Mutating a nanobody against a GNAT family acetyltransferase

Target acetyltransferase sequence: MELIELQDEDLSKFKMLLQESFQYGYENVYGKCEELILPEKDIDECLKKENSNAYVMKNDDSILGGVIVETNEKTQHNHLDFLFVSTSSQNKGIGQKIWEEIETLYPNTKIWETCTPYFDKRNIHFYVNKLGFHIVEFLNEKNPEPDWDKDHPMRDEEMFRFEKVMK

Starting nanobody sequence: EVQLVESGGGVVQPGGSLRLSCAASGFTIRFFAMYWYRQAAGIERELIATITFGGSTSYVDSVKGRFTISRDNSENTMYLQMNSLRAEDTGLYYCARKAINRPEIGYWGQGTLVTVSS

Predicted structure:
């Protein structure tokens, strides 16, 4: 079982599995839906960034999960964009193993960061209790940019911002 | 293939009304928060209205009570009803959606121009 760089021949399967994992997570909370939650374009925009790197964990020819990270060589404040485990491989510690290998691949990282919408409780549990991230910010109308109208802040989609400070 | 297309802008007198539309394609709007921004000449875009995933709405003070954001999930379209328009409302109006799992906007429309003049 090995984490390797995403290859072109695995790209279509990688995207399909990522979409399935996202869909499964949503449907477990809100019930079955026919519409695809995570559009392929969102994945493509993430992958095309110059500082984006994608990896897949494989066992022989089977993709067990994957990860997309975005790095900043100057600051070493790096971002976890997506981490998924195929629906058939869940509850076997694959997600945690993927993340541990990412931390080993990027040993100069000062801070890992990720965001998730407030309602995504499965990711919140995973990031905090399994990966050791800390919630550092609740992004809402009460915590906006410095020049925001603090007396009547606009309601935004509520998100948690997570950090893991590396030692 | 993710696209946002605004329409409904035009020239209107002070005190008038306009209804802007934002037609979405390539994603299903009911799963996402959606945003209206406006940009006056020489100024940065400002967020003016939000409708969240759960349907909650919110507005900047300068438009509160005059503007109403809404969406029609069956048409995959968001709207901005603009009443009691003032000269200060003149500008280019954009709809927007955030990038997945990030706090910044990932998709913008091209904008629709609203001009309030006598």
């Amino acid at each position: 079982m090995e984490l390797i760089e995403l290859q072109d021949e695995d790209l279509s399967k990688f995207k399909m599995l990522l979409q399935e994992s996202f869909q499964y997570g949503y449907e477990n909370v809100y019930g079955k839906c026919e519409e695809l939650i995570l559009p392929e374009k969102d994945i493509d925009e993430c992958l095309k960034k110059e500082n984006s790197n994608a990896y897949v964990m494989k066992n022989d020819d089977s993709i067990l999960g994957g990860v997309i990270v975005e790095t900043n060589e100057k600051t070493q404040h790096n971002h976890l964009d997506f981490l998924f485990v195929s629906t058939s491989s869940q509850n076997k510690g694959i997600g945690q193993k993927i993340w541990e290998e990412i931390e080993t691949l990027y040993p100069n990282t000062k801070i890992w960061e990720t965001c998730t919408p407030y309602f995504d409780k499965r990711n919140i549990h995973f990031y905090v209790n399994k990966l050791g991230f800390h919630i550092v910010e609740f992004l809402n109308e009460k915590n906006p940019e410095p020049d925001w109208d603090k007396d009547h802040p606009m309601r935004d989609e509520e998100m948690f911002r997570f950090e893991k400070v590396m030692k | 293939e993710v696209q946002l297309v605004e329409s409904g802008g035009g020239v209107v007198q002070p005190g008038g009304s306009l209804r802007l539309s934002c037609a979405a394609s390539g994603f299903t709007i009911r799963f996402f928060a959606m945003y209206w921004y406006r940009q006056a000449a020489g100024i940065e875009r400002e967020l003016i209205a939000t409708i969240t995933f759960g349907g909650s709405t919110s507005y900047v003070d300068s438009v509160k009570g005059r503007f109403t954001i809404s969406r029609d999930n069956s048409e995959n379209t968001m709207y901005l009803q603009m009443n009691s328009l003032r000269a200060e409302d003149t500008g280019l109006y954009y709809c927007a959606r955030k990038a997945i799992n990030r706090p910044e906007i990932g998709y913008w429309g091209q904008g629709t121009l609203v001009t309030v003049s006598s």

The site combined hydrophobic patches with many acidic side chains. The nanobody's CDR1 lay along the target loop from Cys33 to Pro39, while CDR2 and nearby framework met the loop around Met154 and Arg155. CDR3 reached the target helix bearing Asp42 and the strands bearing Glu70, His79 and Asp81. Residues are numbered sequentially along each chain, without an antibody numbering scheme.

Every structure and binding outcome described here was computed rather than measured. Each variant was built from, and compared with, the best design so far, called the incumbent.

1. T52Y and R102N were made together. Binder Thr52 in CDR2 had only grazed target Arg155 and Asp156, whereas Arg102 in CDR3 had formed salt bridges with target Glu70 and Asp81 and a hydrogen bond to His79. Engineered into the incumbent, the pair greatly loosened predicted binding. The variant could not be placed reliably on the target. Lost charge pairing was a plausible cause, but the bulkier tyrosine may also have contributed.

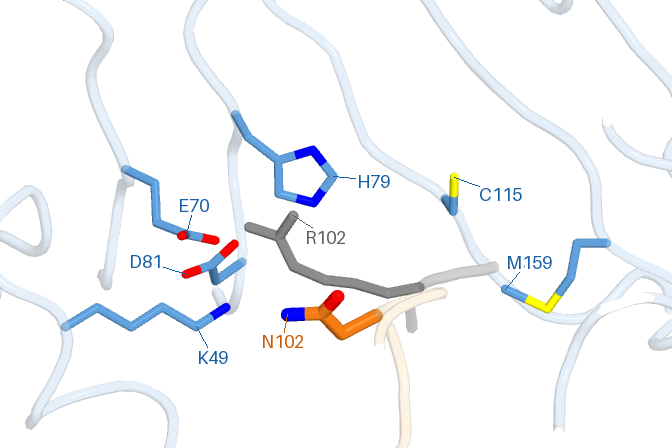
R102N is shown with the old side chain in gray, the new one in orange and target residues, including Glu70, His79 and Asp81, in blue. Here and below, any dashes link polar atoms that lie close in one sampled model; a bond that most other predictions lack is treated as absent in the text.

2. N101G removed a CDR3 side chain that had lightly touched target residues including Phe22, Asp81, Phe82 and Pro117. This variant was predicted to be a far weaker binder than the incumbent. No dependable pose emerged, although glycine may have left a space unfilled or made the loop too flexible.

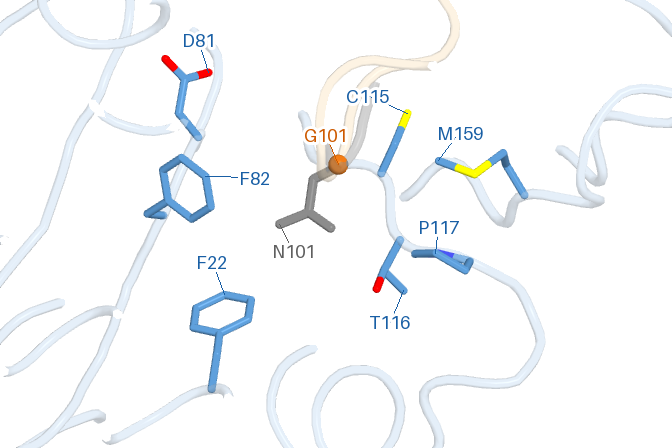
N101G is shown among target Phe22, Asp81, Phe82 and Pro117.

3. S56R was paired with Y107I. Binder Ser56 in CDR2 had brushed target Arg155, and Tyr107 in CDR3 had rested against target Asp42 and hydrogen-bonded to it. With both mutations, the modelled hold on the target loosened. The new arrangement was uncertain, and neither mutation could be blamed alone.

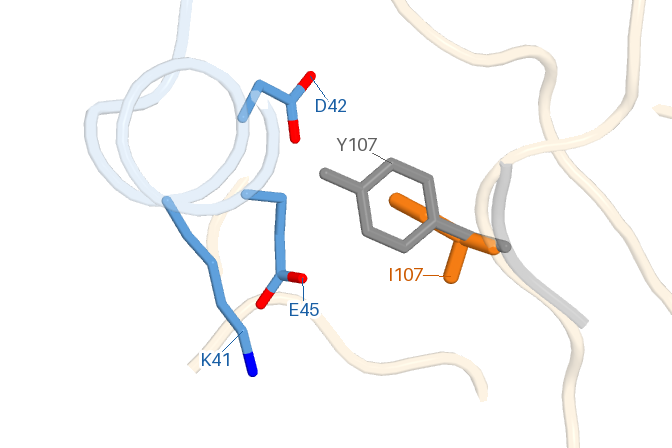
Y107I is shown beside target Lys41, Asp42 and Glu45.

4. Y107W enlarged the binder's aromatic side chain at target Asp42. The mutation improved predicted affinity, and this variant became the incumbent. Trp107 kept a hydrogen bond to target Asp42 and lay against Lys41, Asp42 and Glu45. The indole probably suited this helix because it covered more surface while still offering a hydrogen bond donor.

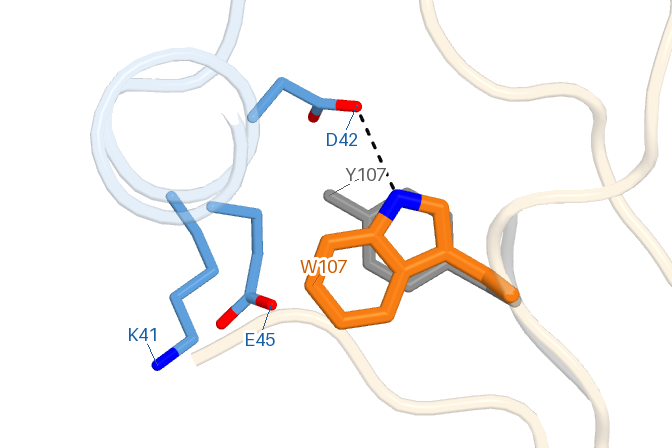
Y107W is shown with target Lys41, Asp42 and Glu45.

5. R30Y replaced a CDR1 arginine that had formed a salt bridge with target Glu35. Introduced into the incumbent, it loosened predicted binding. The new tyrosine merely skimmed target Tyr26, suggesting that a neutral ring was a poor trade for a positive charge beside this acidic loop residue.

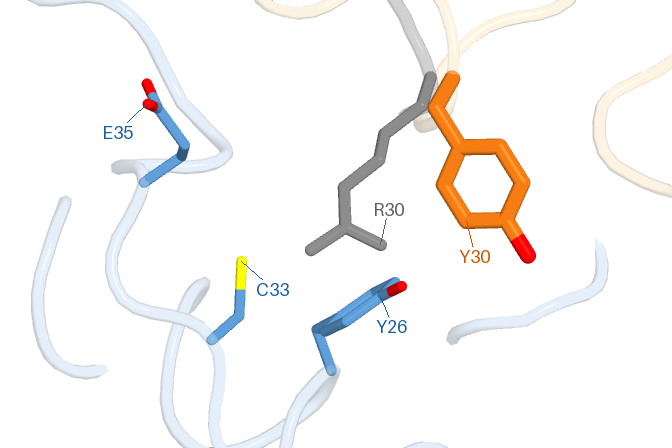
R30Y is shown near target Tyr26, Cys33 and Glu35.

6. A33T added bulk where binder Ala33 in CDR1 had sat against target Glu157. The resulting variant was computed to be a much weaker binder. Threonine touched the same residue, so the contacts did not explain the loss, though its branched side chain may have fitted poorly in a tight space.

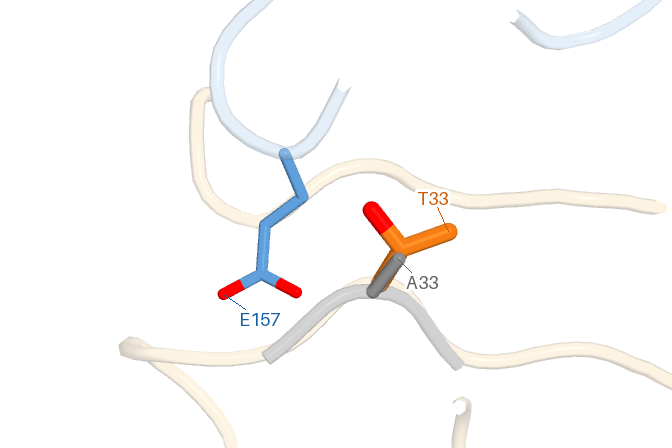
A33T is shown next to target Glu157.

7. K98T removed the CDR3 lysine that had formed a salt bridge with target Asp156. With this mutation, the binder's predicted hold slackened. Thr98 leaned on target Arg155 instead. Binder Phe32 gained contact with target Pro39, but binder Phe31 left target Cys33, and binder Trp107 lost its hydrogen bond to target Asp42. The charge pair may therefore have helped seat the wider interface.

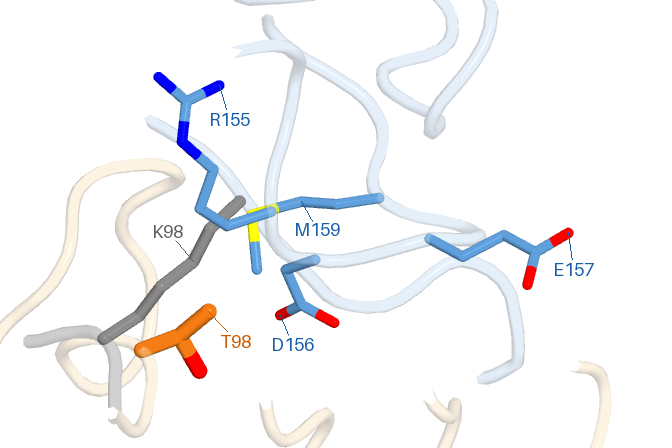
K98T is shown with target Arg155, Asp156 and Glu157.

8. K98D reversed the binder's charge opposite target Asp156, while W107Y shrank the ring lying on target Lys41, Asp42 and Glu45. Together they sharply weakened predicted affinity. No trustworthy pose was obtained. Repulsion between binder Asp98 and target Asp156 was a likely factor, but its share could not be separated from that of the tyrosine.

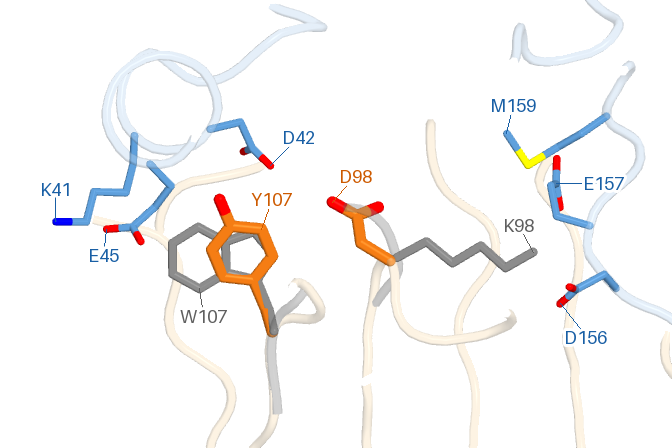
K98D and W107Y are laid onto the earlier design's pose, near target Lys41, Asp42, Glu45 and Asp156.

9. S56G trimmed a CDR2 serine that had no consistent target contact in the incumbent. Engineered into that design, it left predicted binding about the same and was not retained. Glycine made no lasting contact either, suggesting that the serine side chain had contributed little.

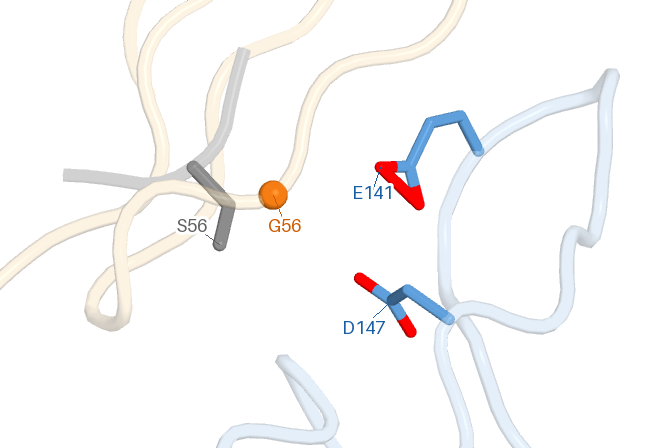
S56G is shown with target Glu141 and Asp147.

10. N101F replaced the CDR3 asparagine, which in this incumbent hydrogen-bonded to the backbone of target Asp81. The variant was the weaker binder in the prediction. Phe101 pressed against target Leu38, Cys46, Asp81 and Phe82, but the hydrogen bond disappeared and binder Ile100 lost contact with target Phe82. Taken with the glycine result, this suggested a pocket suited to a modest polar side chain.

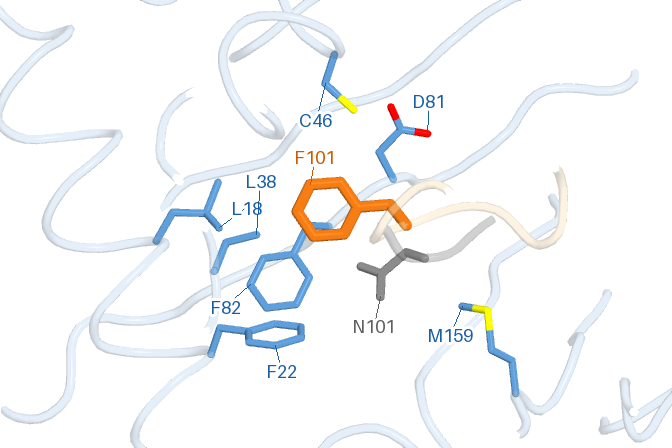
N101F is shown among target Leu38, Cys46, Asp81 and Phe82.

11. S58Y enlarged a CDR2 serine that had made only glancing contact with target Glu141, Met154 and Arg155 in the incumbent. With tyrosine there, the computed hold on the target loosened. The ring scarcely reached target Pro144 and apparently found no useful surface, although such faint contacts did not establish a cause.

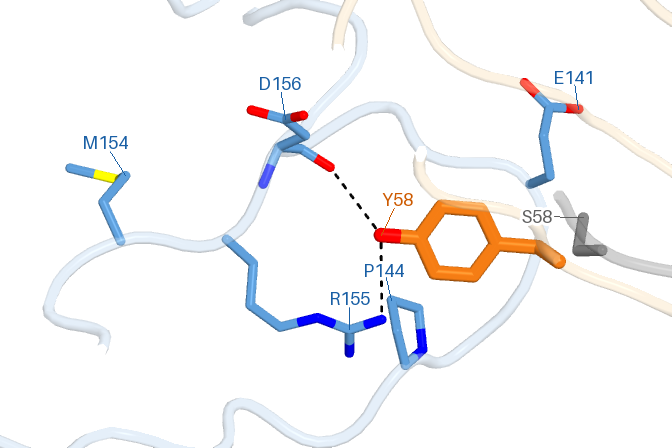
S58Y is shown near target Glu141, Pro144, Met154 and Arg155.

12. A33T and W107Y altered the binder alanine against target Glu157 and the tryptophan on the target's Asp42 helix. The combination greatly weakened expected affinity. Thr33 still met target Glu157, while Tyr107 touched target Lys41 and Asp42 without a hydrogen bond. Among other changes, binder Lys98 gained a salt bridge to target Glu145, and binder Asn101 lost its bond to the target backbone. Since A33T alone had been very costly, it probably explained much of the decline.

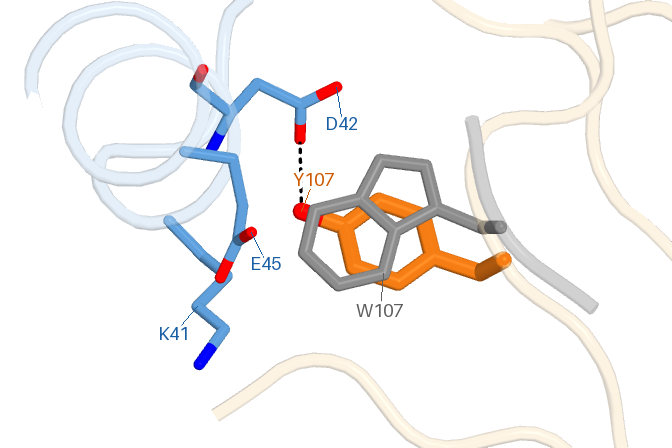
W107Y is shown beside target Lys41, Asp42 and Glu45.

13. S56G was combined with I100F. Binder Ser56 had lacked a steady partner, whereas Ile100 in CDR3 had nestled against target Phe22, Leu38, Asp42 and Phe82. Built into the incumbent, the pair tightened predicted binding, and both were carried forward. Phe100 kept those contacts, added target Ile37 and hydrogen-bonded through its backbone to Asp42. Binder Phe31 and Phe32 gained target Leu36 and Pro39, respectively, though binder Asn101 lost its bond to target Asp81. As S56G alone had been neutral, the gain probably came from phenylalanine filling this largely hydrophobic pocket.

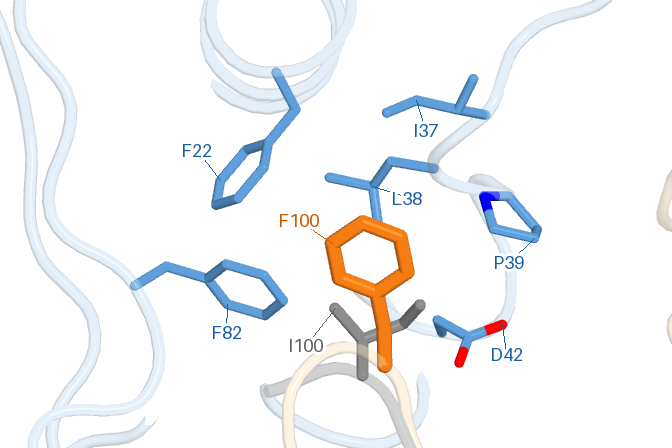
I100F is shown among target Phe22, Ile37, Leu38, Asp42 and Phe82.

14. A99L extended a CDR3 alanine that had just brushed target Asp42. The variant was predicted to bind about as well as the incumbent, which stayed in place. Leu99 rested on target Asp42 and Glu45, and binder Glu104 formed a salt bridge with target Lys49. However, binder Trp107 no longer lay against target Asp42, so gains and losses may have cancelled.

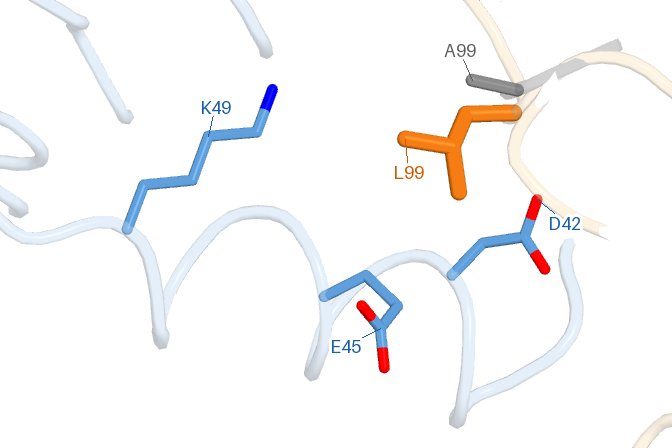
A99L is shown with target Asp42, Glu45 and Lys49.

15. A99L and W107Y changed two binder residues facing one target helix, where Ala99 had grazed Asp42 and Trp107 had covered Lys41, Asp42 and Glu45. With both, the modelled hold was essentially unchanged, and neither was kept. Leu99 met target Glu45, while Tyr107 touched target Lys41 and Asp42 and hydrogen-bonded to the latter's side chain and backbone. The pose shifted, adding contacts with target Arg155 and Tyr118. Leucine may have supplied coverage that the smaller ring gave up.

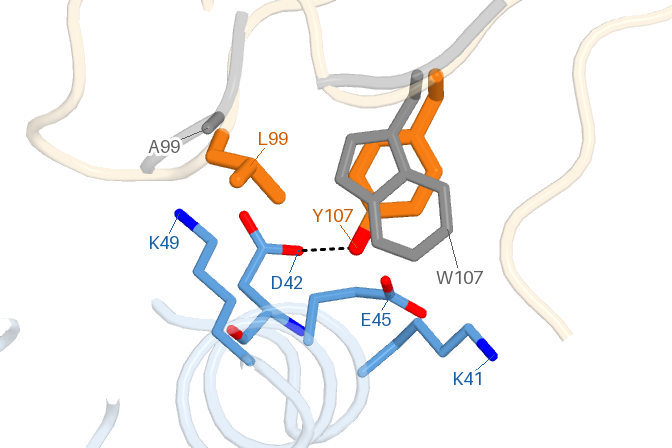
A99L and W107Y are shown near target Lys41, Asp42, Glu45 and Lys49.

16. R102L replaced the binder arginine that had bridged target Glu70 and Asp81 and lain against His79, close to the like charge of Lys49. The mutation severely weakened predicted affinity. Leu102 touched target Asp81, the pose moved, and CDR1 lost contacts with target Cys33, Leu36 and Pro39. Binder Glu104 paired with target Lys49 but also approached the negative Glu70. This acidic patch apparently favored a long, positive side chain despite the nearby lysine.

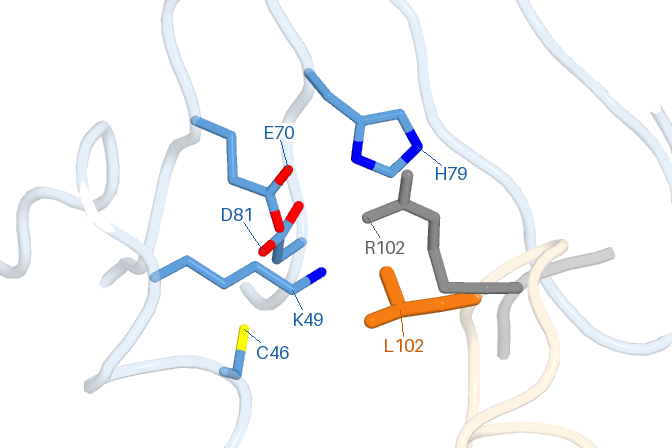
R102L is shown among target Lys49, Glu70, His79 and Asp81.

17. F100I and W107Y restored the binder's starting residues in the pocket by target Phe22 and Ile37 and on the target's Asp42 helix. Introduced into the incumbent, they greatly loosened computed binding. In a shifted pose, Ile100 missed target Ile37, and neither residue hydrogen-bonded to target Asp42, although binder Thr52 gained a bond to target Asp156. The result agreed with the earlier gains from larger aromatics, without showing which mattered more.

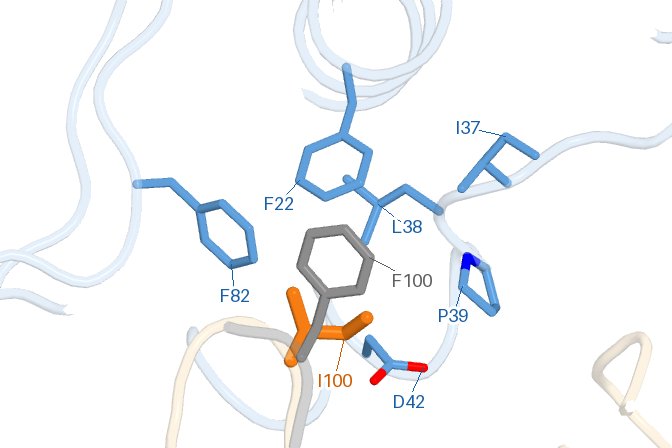
F100I is shown with target Phe22, Ile37, Leu38, Asp42 and Phe82.

18. G54D put an acidic side chain at a CDR2 position with no persistent target contact. The variant was predicted to be the stronger binder and became the incumbent. Asp54 found no steady partner either, so the contacts did not explain the improvement.

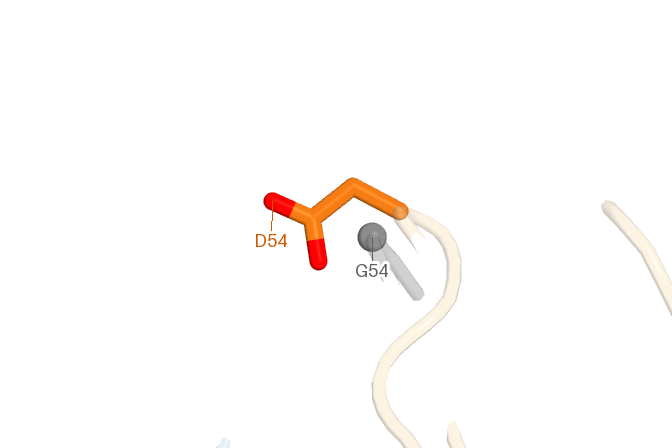
G54D is shown with no target residue close enough to be drawn.

The best design overall carried G54D, S56G, I100F and Y107W. It had a confidently modelled interface and was predicted to bind far better than the starting nanobody.

Final nanobody sequence: EVQLVESGGGVVQPGGSLRLSCAASGFTIRFFAMYWYRQAAGIERELIATITFDGGTSYVDSVKGRFTISRDNSENTMYLQMNSLRAEDTGLYYCARKAFNRPEIGWWGQGTLVTVSS

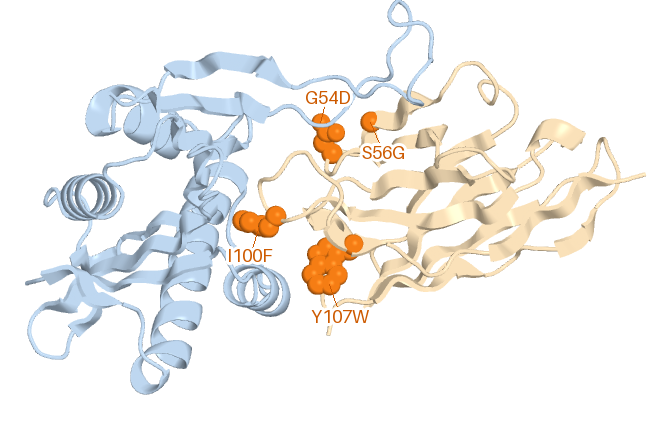
The whole final complex is shown with the target in pale blue, the binder in pale orange and the side chains that differ from the start as orange spheres.

Against this target, the predictions favored large aromatics in CDR3: phenylalanine at binder position 100 for the pocket lined by target Phe22, Ile37, Leu38 and Phe82, and tryptophan at 107 for the target's Asp42 helix. Tyrosine at 107 kept pace only alongside Leu99. They also favored positive side chains opposite the target's acids, with binder Arg30 facing Glu35, Lys98 facing Asp156, and Arg102 facing Glu70 and Asp81.

Elsewhere on the binder, the predictions preferred a small alanine at 33, a serine at 58 and a polar asparagine at 101. Position 56 accepted serine or glycine, and aspartate at 54 helped for reasons that remained unclear. The changes they argued against were removing the salt-bridging charges, adding bulk at 33, 58 or 101, and stripping position 101 down to glycine.